Mutations in a minibinder against the thiosulfate sulfurtransferase GlpE

Target, GlpE from Pseudomonadota: MNNPPMYKEIEAEAAAKLITDSRVTIVDIRDTDAYQAGHLESAIQLNDSTLSEFLDQTSRENTLLVYCYHGISSAGAASFFIDQGFDDVSHIVGGFQAWKDRDLPTT

Starting binder: MSELLKEIFKEAKEQGVSLIEIMFYLAAVLGYPLTKESLKKPVEVLEKLPDDELERVLKFVKEIKEQ

Folding the sequences together gives this model.
């Protein structure tokens, strides 16, 4: 039996390429006001009220990309998703702030 | 609920920090084991933390937009 994979730490530009090159489920763990002020296109906002449904309805084969404001909490989220059986999980180093600092697209 | 926890919730609302962000901070920084069940009840987890850990949470929440 192989050890479970570790989550990956990727830079904002690598995350943008990953989104373009593949089918990625994008998870934003910031609060509603932050999400509404600007988020990655197609990002799903996740909170304590939607977590159970997300876990029940999301295939463990999905590639996950998780982000928060600055890349601190999203590392914890990525680790949690690995523990839940997701094999391909990345989070954005520097979070949404790094994404914006690189002038990457938001909606 | 403790006064410190009340201040954390007030500050999180003002700073736009979600409770799930706080829970994942506990995992990432404090090594707190999180489960699907504990993440559904963040207030119950936070109410059981010692004051020194709650102080670290408050600092995290206050500083999230000061970078």
């Amino acid at each position: 039996m192989n050890n479970p994979p570790m989550y990956k730490e990727i830079e904002a530009e690598a995350a943008a390429k990953l989104i373009t090159d593949s089918r990625v489920t994008i998870v934003d763990i910031r609060d509603t006001d932050a999400y509404q002020a600007g988020h990655l296109e197609s990002a799903i906002q996740l909170n304590d009220s939607t977590l159970s449904e997300f876990l029940d309805q999301t295939s463990r084969e999905n590639t996950l990309l998780v982000y928060c404001y600055h890349g601190i909490s999203s590392a914890g989220a990525a680790s949690f998703f690995i523990d839940q059986g997701f094999d391909d999980v990345s989070h954005i180093v520097g979070g949404f702030q790094a994404w914006k600092d690189r002038d990457l697209p938001t909606t | 609920m403790s006064e410190l926890l009340k201040e954390i919730f007030k500050e999180a609302k003002e700073q736009g920090v979600s409770l799930i962000e706080i829970m994942f901070y506990l995992a990432a920084v404090l090594g707190y084991p999180l489960t699907k069940e504990s993440l559904k009840k963040p207030v119950e987890v936070l109410e059981k933390l010692p004051d020194d850990e709650l102080e670290r949470v408050l600092k995290f929440v206050k500083e999230i937009k000061e970078q």

All structures and binding effects described here came from calculation, not from experiment.

The first design carried L39->N, which was predicted to be deleterious, so the starting binder remained the template. In the binder's third helix, L39 had rested against target L51 and F80, whereas asparagine reached only L51. A polar amide was probably a poor partner for these two hydrophobic side chains.

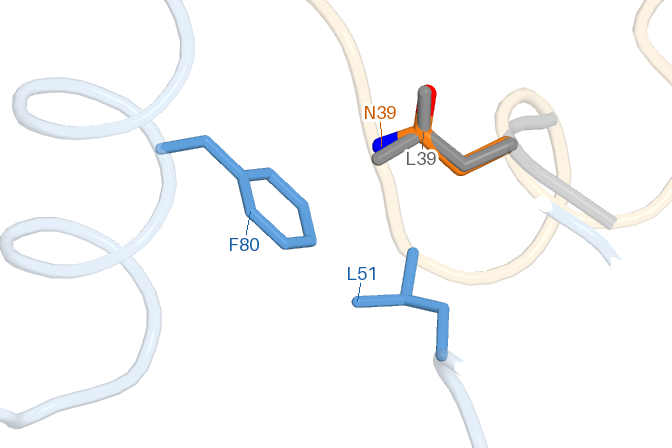
L39->N beside target L51 and F80, with the old side chain in gray, the new one in orange and target residues in blue. Here and below, any dashes link polar atoms that lie close in one sampled model; some don't hold up in repeat predictions, and the text doesn't count them.

Y25->G and L39->A together decreased predicted affinity. Alanine kept the contact with target F80 but lost L51. Binder Y25, in the second helix, had only grazed target I72 and S73, and glycine grazed S73 alone. Binder Q67 gained a backbone hydrogen bond to target H70. Either the smaller surface at position 39 or the tendency of glycine to loosen a helix could have been responsible.

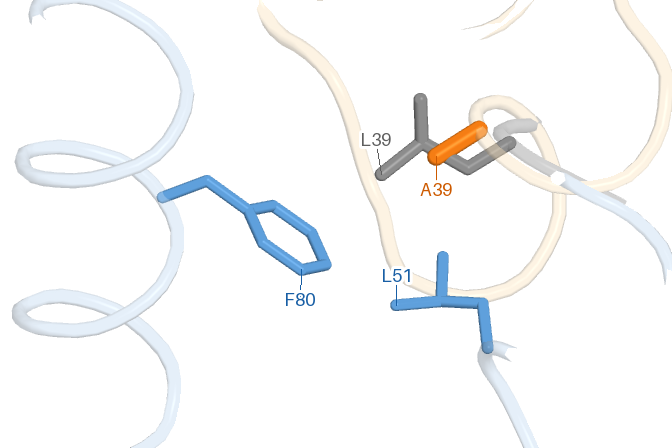
L39->A with target L51 and F80.

With S18->K and L39->Y, the modelled interaction became much weaker, and the binder could not be placed reliably. Its loop residue S18 had hydrogen-bonded to the backbone of target I29 and lain against D31, an arrangement that a long lysine would struggle to copy. Tyrosine also brought a hydroxyl toward a hydrophobic patch, and the two effects could not be separated.

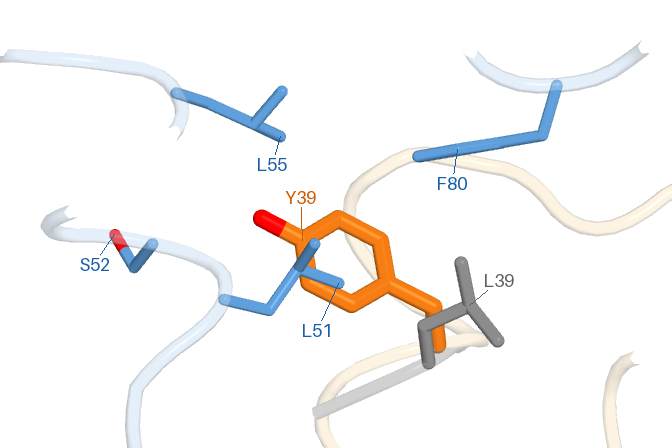
L39->Y laid onto the template's pose, with target L51, S52, L55 and F80.

The pairing of L39->V with L58->K was predicted to be neutral, and the template was kept. Valine touched both target L51 and F80, as leucine had, suggesting that a smaller hydrocarbon could serve if it still spanned the pair. Binder position 58 had no persistent contact with GlpE as either residue.

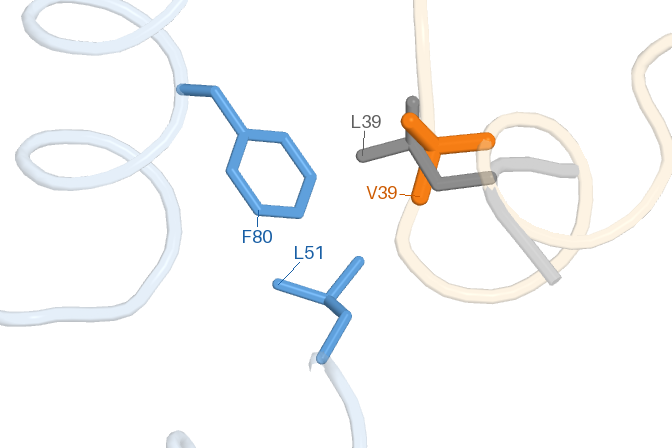
L39->V with target L51 and F80.

Predicted affinity increased with K36->R and L39->F, and this design became the template. Binder K36 had lain against target L55 and formed a salt bridge with D56. Arginine preserved both interactions and added hydrogen bonds to the side chain and backbone of target S52, although it approached the like charge of target R60. Phenylalanine covered target L51 and F80. Elsewhere, binder I20 gained target D48, and binder F24 lost target I29. The richer hydrogen bonding of the guanidinium group and the broader face of the ring were both plausible contributors.

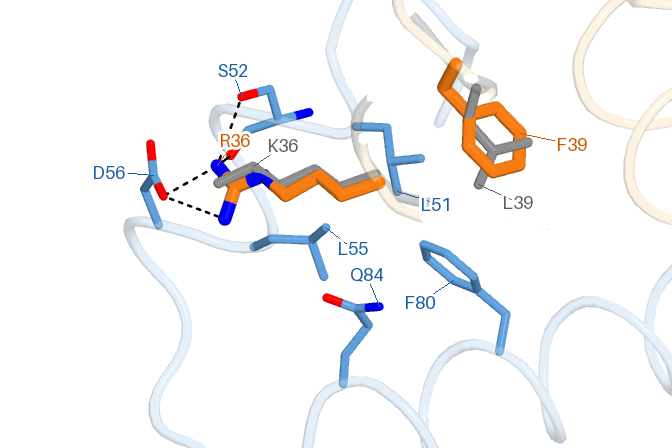
K36->R and L39->F with target L51, S52, L55, D56, F80 and Q84.

F24->Q with E66->L was strongly disfavored by the calculation, which found no dependable binding mode. Binder F24 had lain across target S73, G76, A77 and F80, while binder E66 only brushed target H70. Small residues such as glycine and alanine leave a flat surface on a helix that suits an aromatic ring, so removing the ring was the likelier cause.

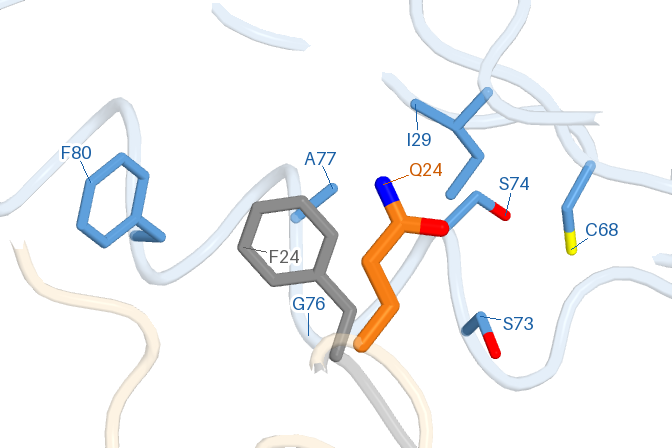
F24->Q laid onto the template's pose, with target residues including S73, G76, A77 and F80.

The single mutation L34->I was computed to be favorable and joined the template. This binder loop residue made only marginal contact with target F80 before and after, so the contacts did not explain the gain.

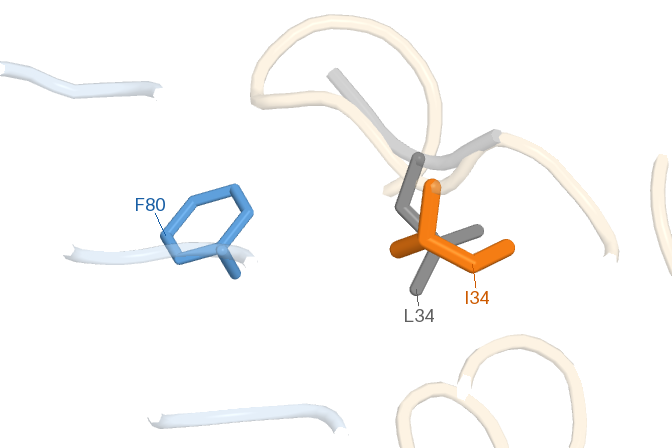
L34->I near target F80.

The modelled interaction weakened with Y25->V and I64->V. In this template binder Y25 lay against target I72, and valine met S73 instead. In the binder's last helix, V64 retained the backbone hydrogen bond to target H70 but lost isoleucine's contact with Y69, which binder K65 also left. Binder E21 exchanged its backbone hydrogen bond to target S73 for simple packing. The shorter side chains may have covered this side of the site less fully.

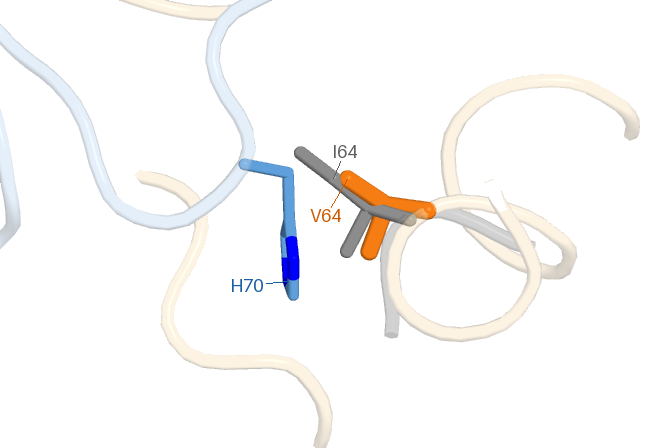
I64->V near target H70, with the old binder laid onto the new pose.

On its own, F24->L was predicted to be severely deleterious. No reliable pose remained to replace the one in which phenylalanine covered target S73, G76, A77 and F80. Since leucine is also hydrophobic, the size and flatness of the ring appeared to matter as well as its nonpolar character.

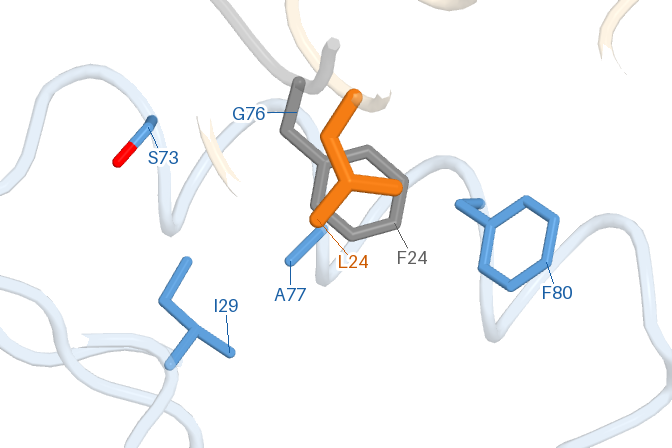
F24->L with target I29, S73, G76, A77 and F80.

A design combining I20->V and A28->T, both in the second helix, was computed to be unfavorable. Isoleucine had touched target L46 and N47, whereas valine touched I29, N47 and D48. Threonine gave up alanine's contact with target A75, settled against I72 and hydrogen-bonded to the backbone of I72 and G76. The new bonds may not have repaid the loss of L46 and A75, or the cost of two beta-branched residues in a helix.

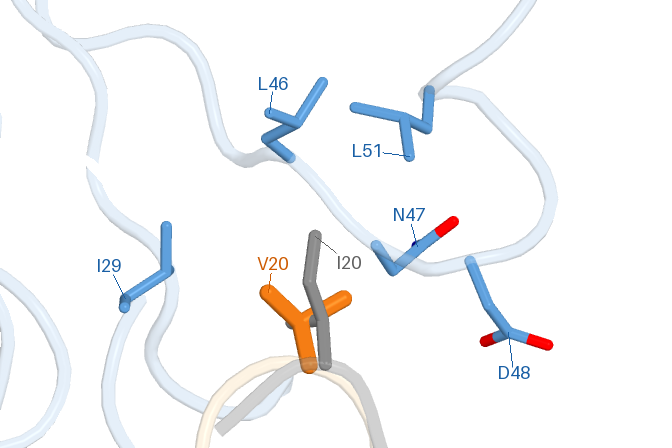
I20->V with target I29, L46, N47, D48 and L51.

Predicted affinity also fell with E21->D and F39->V. Binder E21 had reached target I29 and R30 and made a backbone hydrogen bond to S73. The shorter aspartate hydrogen-bonded to S73 but reached neither of the others. Valine still touched target L51 and F80, while binder R36 lost a hydrogen bond to target S52. Lost reach at position 21 was a reasonable explanation, though the smaller residue at 39 may have contributed.

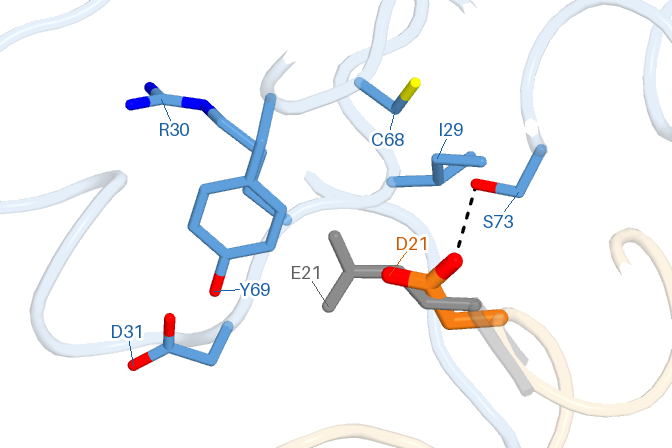
E21->D with target I29, R30, D31, C68, Y69 and S73.

E21->M with A28->E was favored by the calculation, and both mutations entered the template. Methionine kept target I29 and the backbone hydrogen bond to S73, gave up R30, and lay against Y69 and S73. Glutamate touched target A75, as alanine had. Binder G16 gained a backbone hydrogen bond to target Y69, and binder I20 and F39 reached target I29 and D48, respectively, while binder Y25 left target I72. A long, uncharged side chain plausibly suited the space between I29 and Y69, but neither mutation was tested alone.

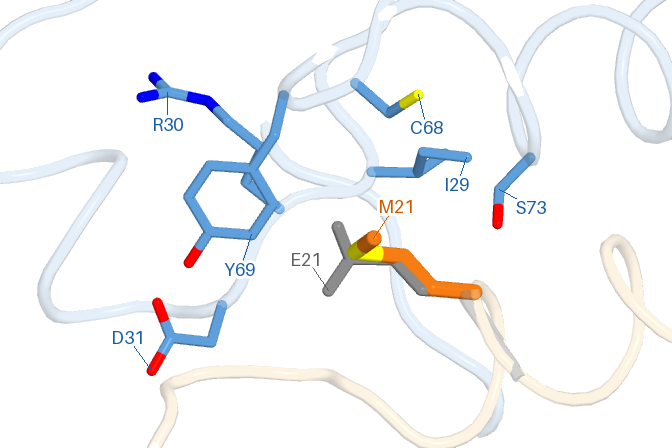
E21->M with target I29, R30, D31, C68, Y69 and S73.

G16->I and I64->V lowered predicted affinity sharply. Isoleucine kept the loop's backbone hydrogen bond to target Y69 but set a hydrocarbon against the acidic D31 and D33. Valine again held target H70 and lost Y69. Binder E28 gained target G76, and binder K65 made a backbone hydrogen bond to target H70. Shielding carboxylates from water, restricting a glycine loop and uncovering Y69 could each have been costly.

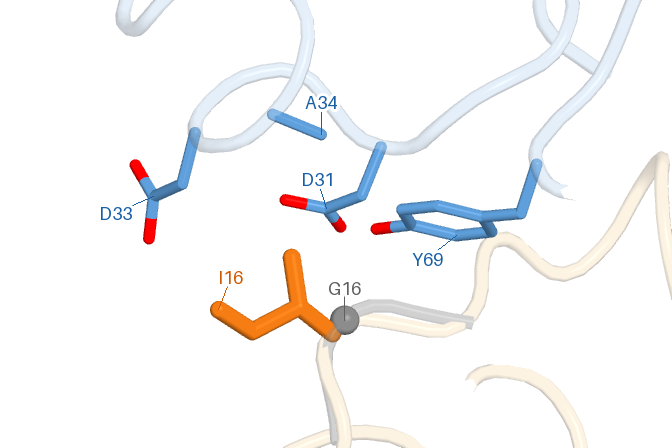
G16->I with target D31, D33, A34 and Y69.

The combination of L19->R and E28->A was computed to be highly unfavorable. Binder L19 had lain against target D48, but arginine scarcely touched it, despite their opposite charges. Alanine still met target A75, binder Y25 regained target I72, and binder F39 lost D48. Because earlier templates had accommodated A28, suspicion fell on the arginine, although glutamate may have had a benefit of its own.

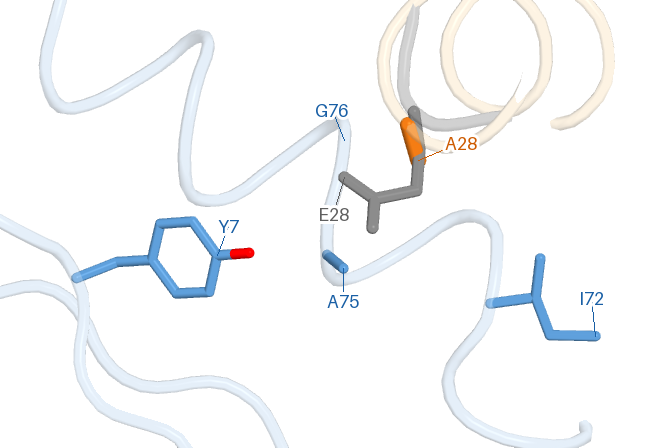
E28->A with target Y7, I72, A75 and G76.

For L19->P with Q67->L, the modelled interaction was far weaker. Proline still touched target D48, but it lacks an amide hydrogen and may have altered the start of the second helix. The binder's terminal Q67 had rested on target H70, whereas leucine only skimmed H70 and I72. Binder I20 and F39 lost target I29 and D48, respectively, while binder F24, E28 and K65 gained contacts, suggesting a shifted fit.

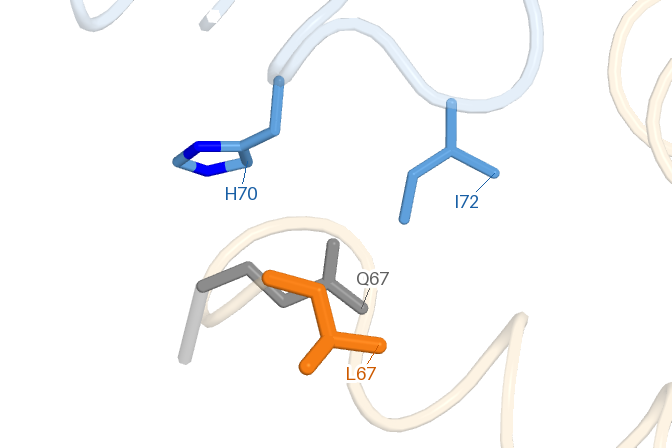
Q67->L with target H70 and I72.

F24->V with I34->F brought a large decrease in predicted affinity. Valine kept target S73, G76 and A77 but fell short of F80, which the new F34 contacted instead. Binder M21 and I64 lost their backbone hydrogen bonds to target S73 and H70, and binder E28 moved from target A75 to G76. A ring supplied from the loop apparently could not replace the one at position 24.

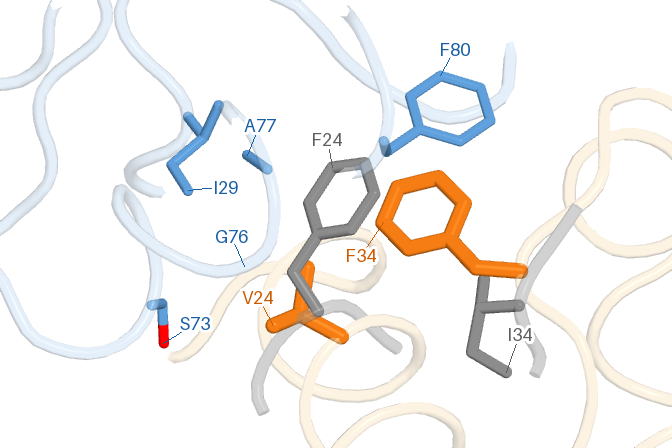
F24->V and I34->F with target I29, S73, G76, A77 and F80.

The lone mutation S18->M was heavily disfavored by the calculation. Methionine lay against target D31 and N47 but could not make serine's hydrogen bond to the backbone of I29. Binder G16 lost its bond to target Y69, and binder F39 left target D48. Binder M21 gained target C68, and binder K65 formed a salt bridge with target D31, without offsetting these losses. A small hydroxyl side chain probably anchored this loop.

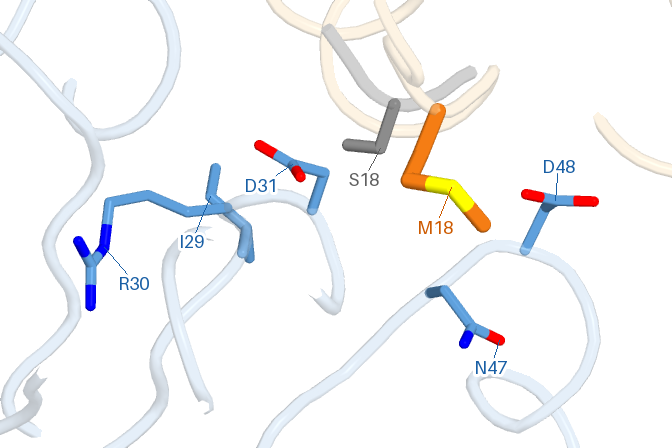
S18->M with target I29, R30, D31, N47 and D48.

I20->E with E28->F was predicted to be very deleterious and left the binder without a trustworthy pose. Binder I20 had nestled among target I29, L46 and N47, where a carboxylate would probably be poorly solvated and close to D48. Phenylalanine may also have crowded the target helix around A75, which E28 had touched.

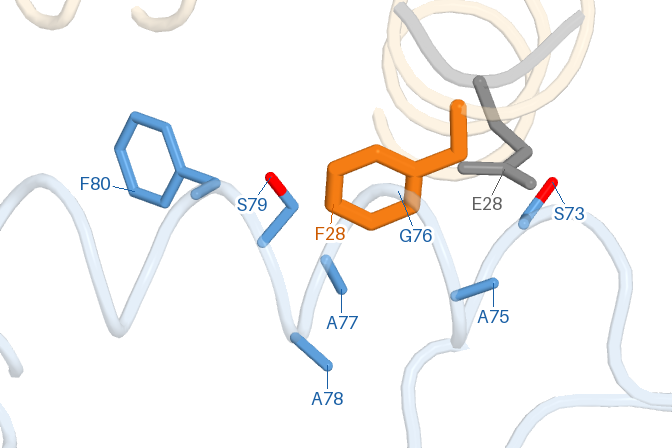
E28->F laid onto the template's pose, with the target helix around A75 and G76.

The best design was therefore the template carrying E21->M, A28->E, L34->I, K36->R and L39->F. Its interface was modelled with confidence, and its predicted affinity was far above that of the starting binder.

Final binder: MSELLKEIFKEAKEQGVSLIMIMFYLAEVLGYPITRESFKKPVEVLEKLPDDELERVLKFVKEIKEQ

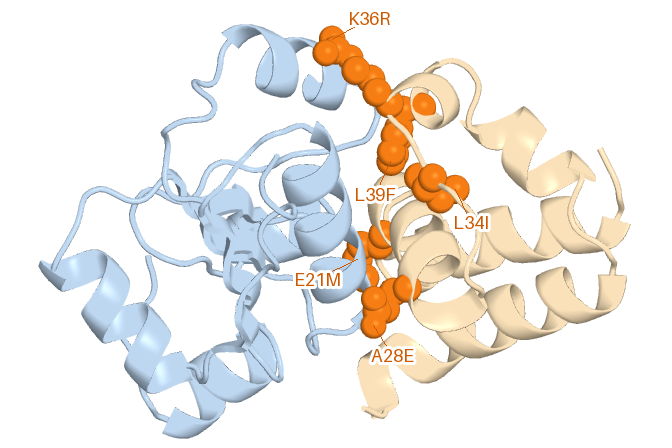
The final complex, with the target in pale blue, the binder in pale orange and side chains that differ from the start as orange spheres.

Overall, the predictions favored a binder with phenylalanine at position 24 over target G76, A77 and F80, and a small hydrogen-bonding serine at 18 against the backbone of target I29. They preferred isoleucine at 34, for reasons the contacts left unclear. On evidence from paired mutations, they also favored isoleucine at 20 near target I29 and L46, methionine at 21 between target I29 and Y69, a hydrophobic residue at 39 spanning target L51 and F80, and arginine at 36 facing target S52 and D56. Binder G16, L19, E28, I64 and Q67 completed the preferred interface. The changes to avoid were a smaller or polar residue at 24, a long side chain at 18 and a polar amide at 39, and, less certainly, bulk at 16, arginine or proline at 19, charge at 20 and shortening at 21 or 64.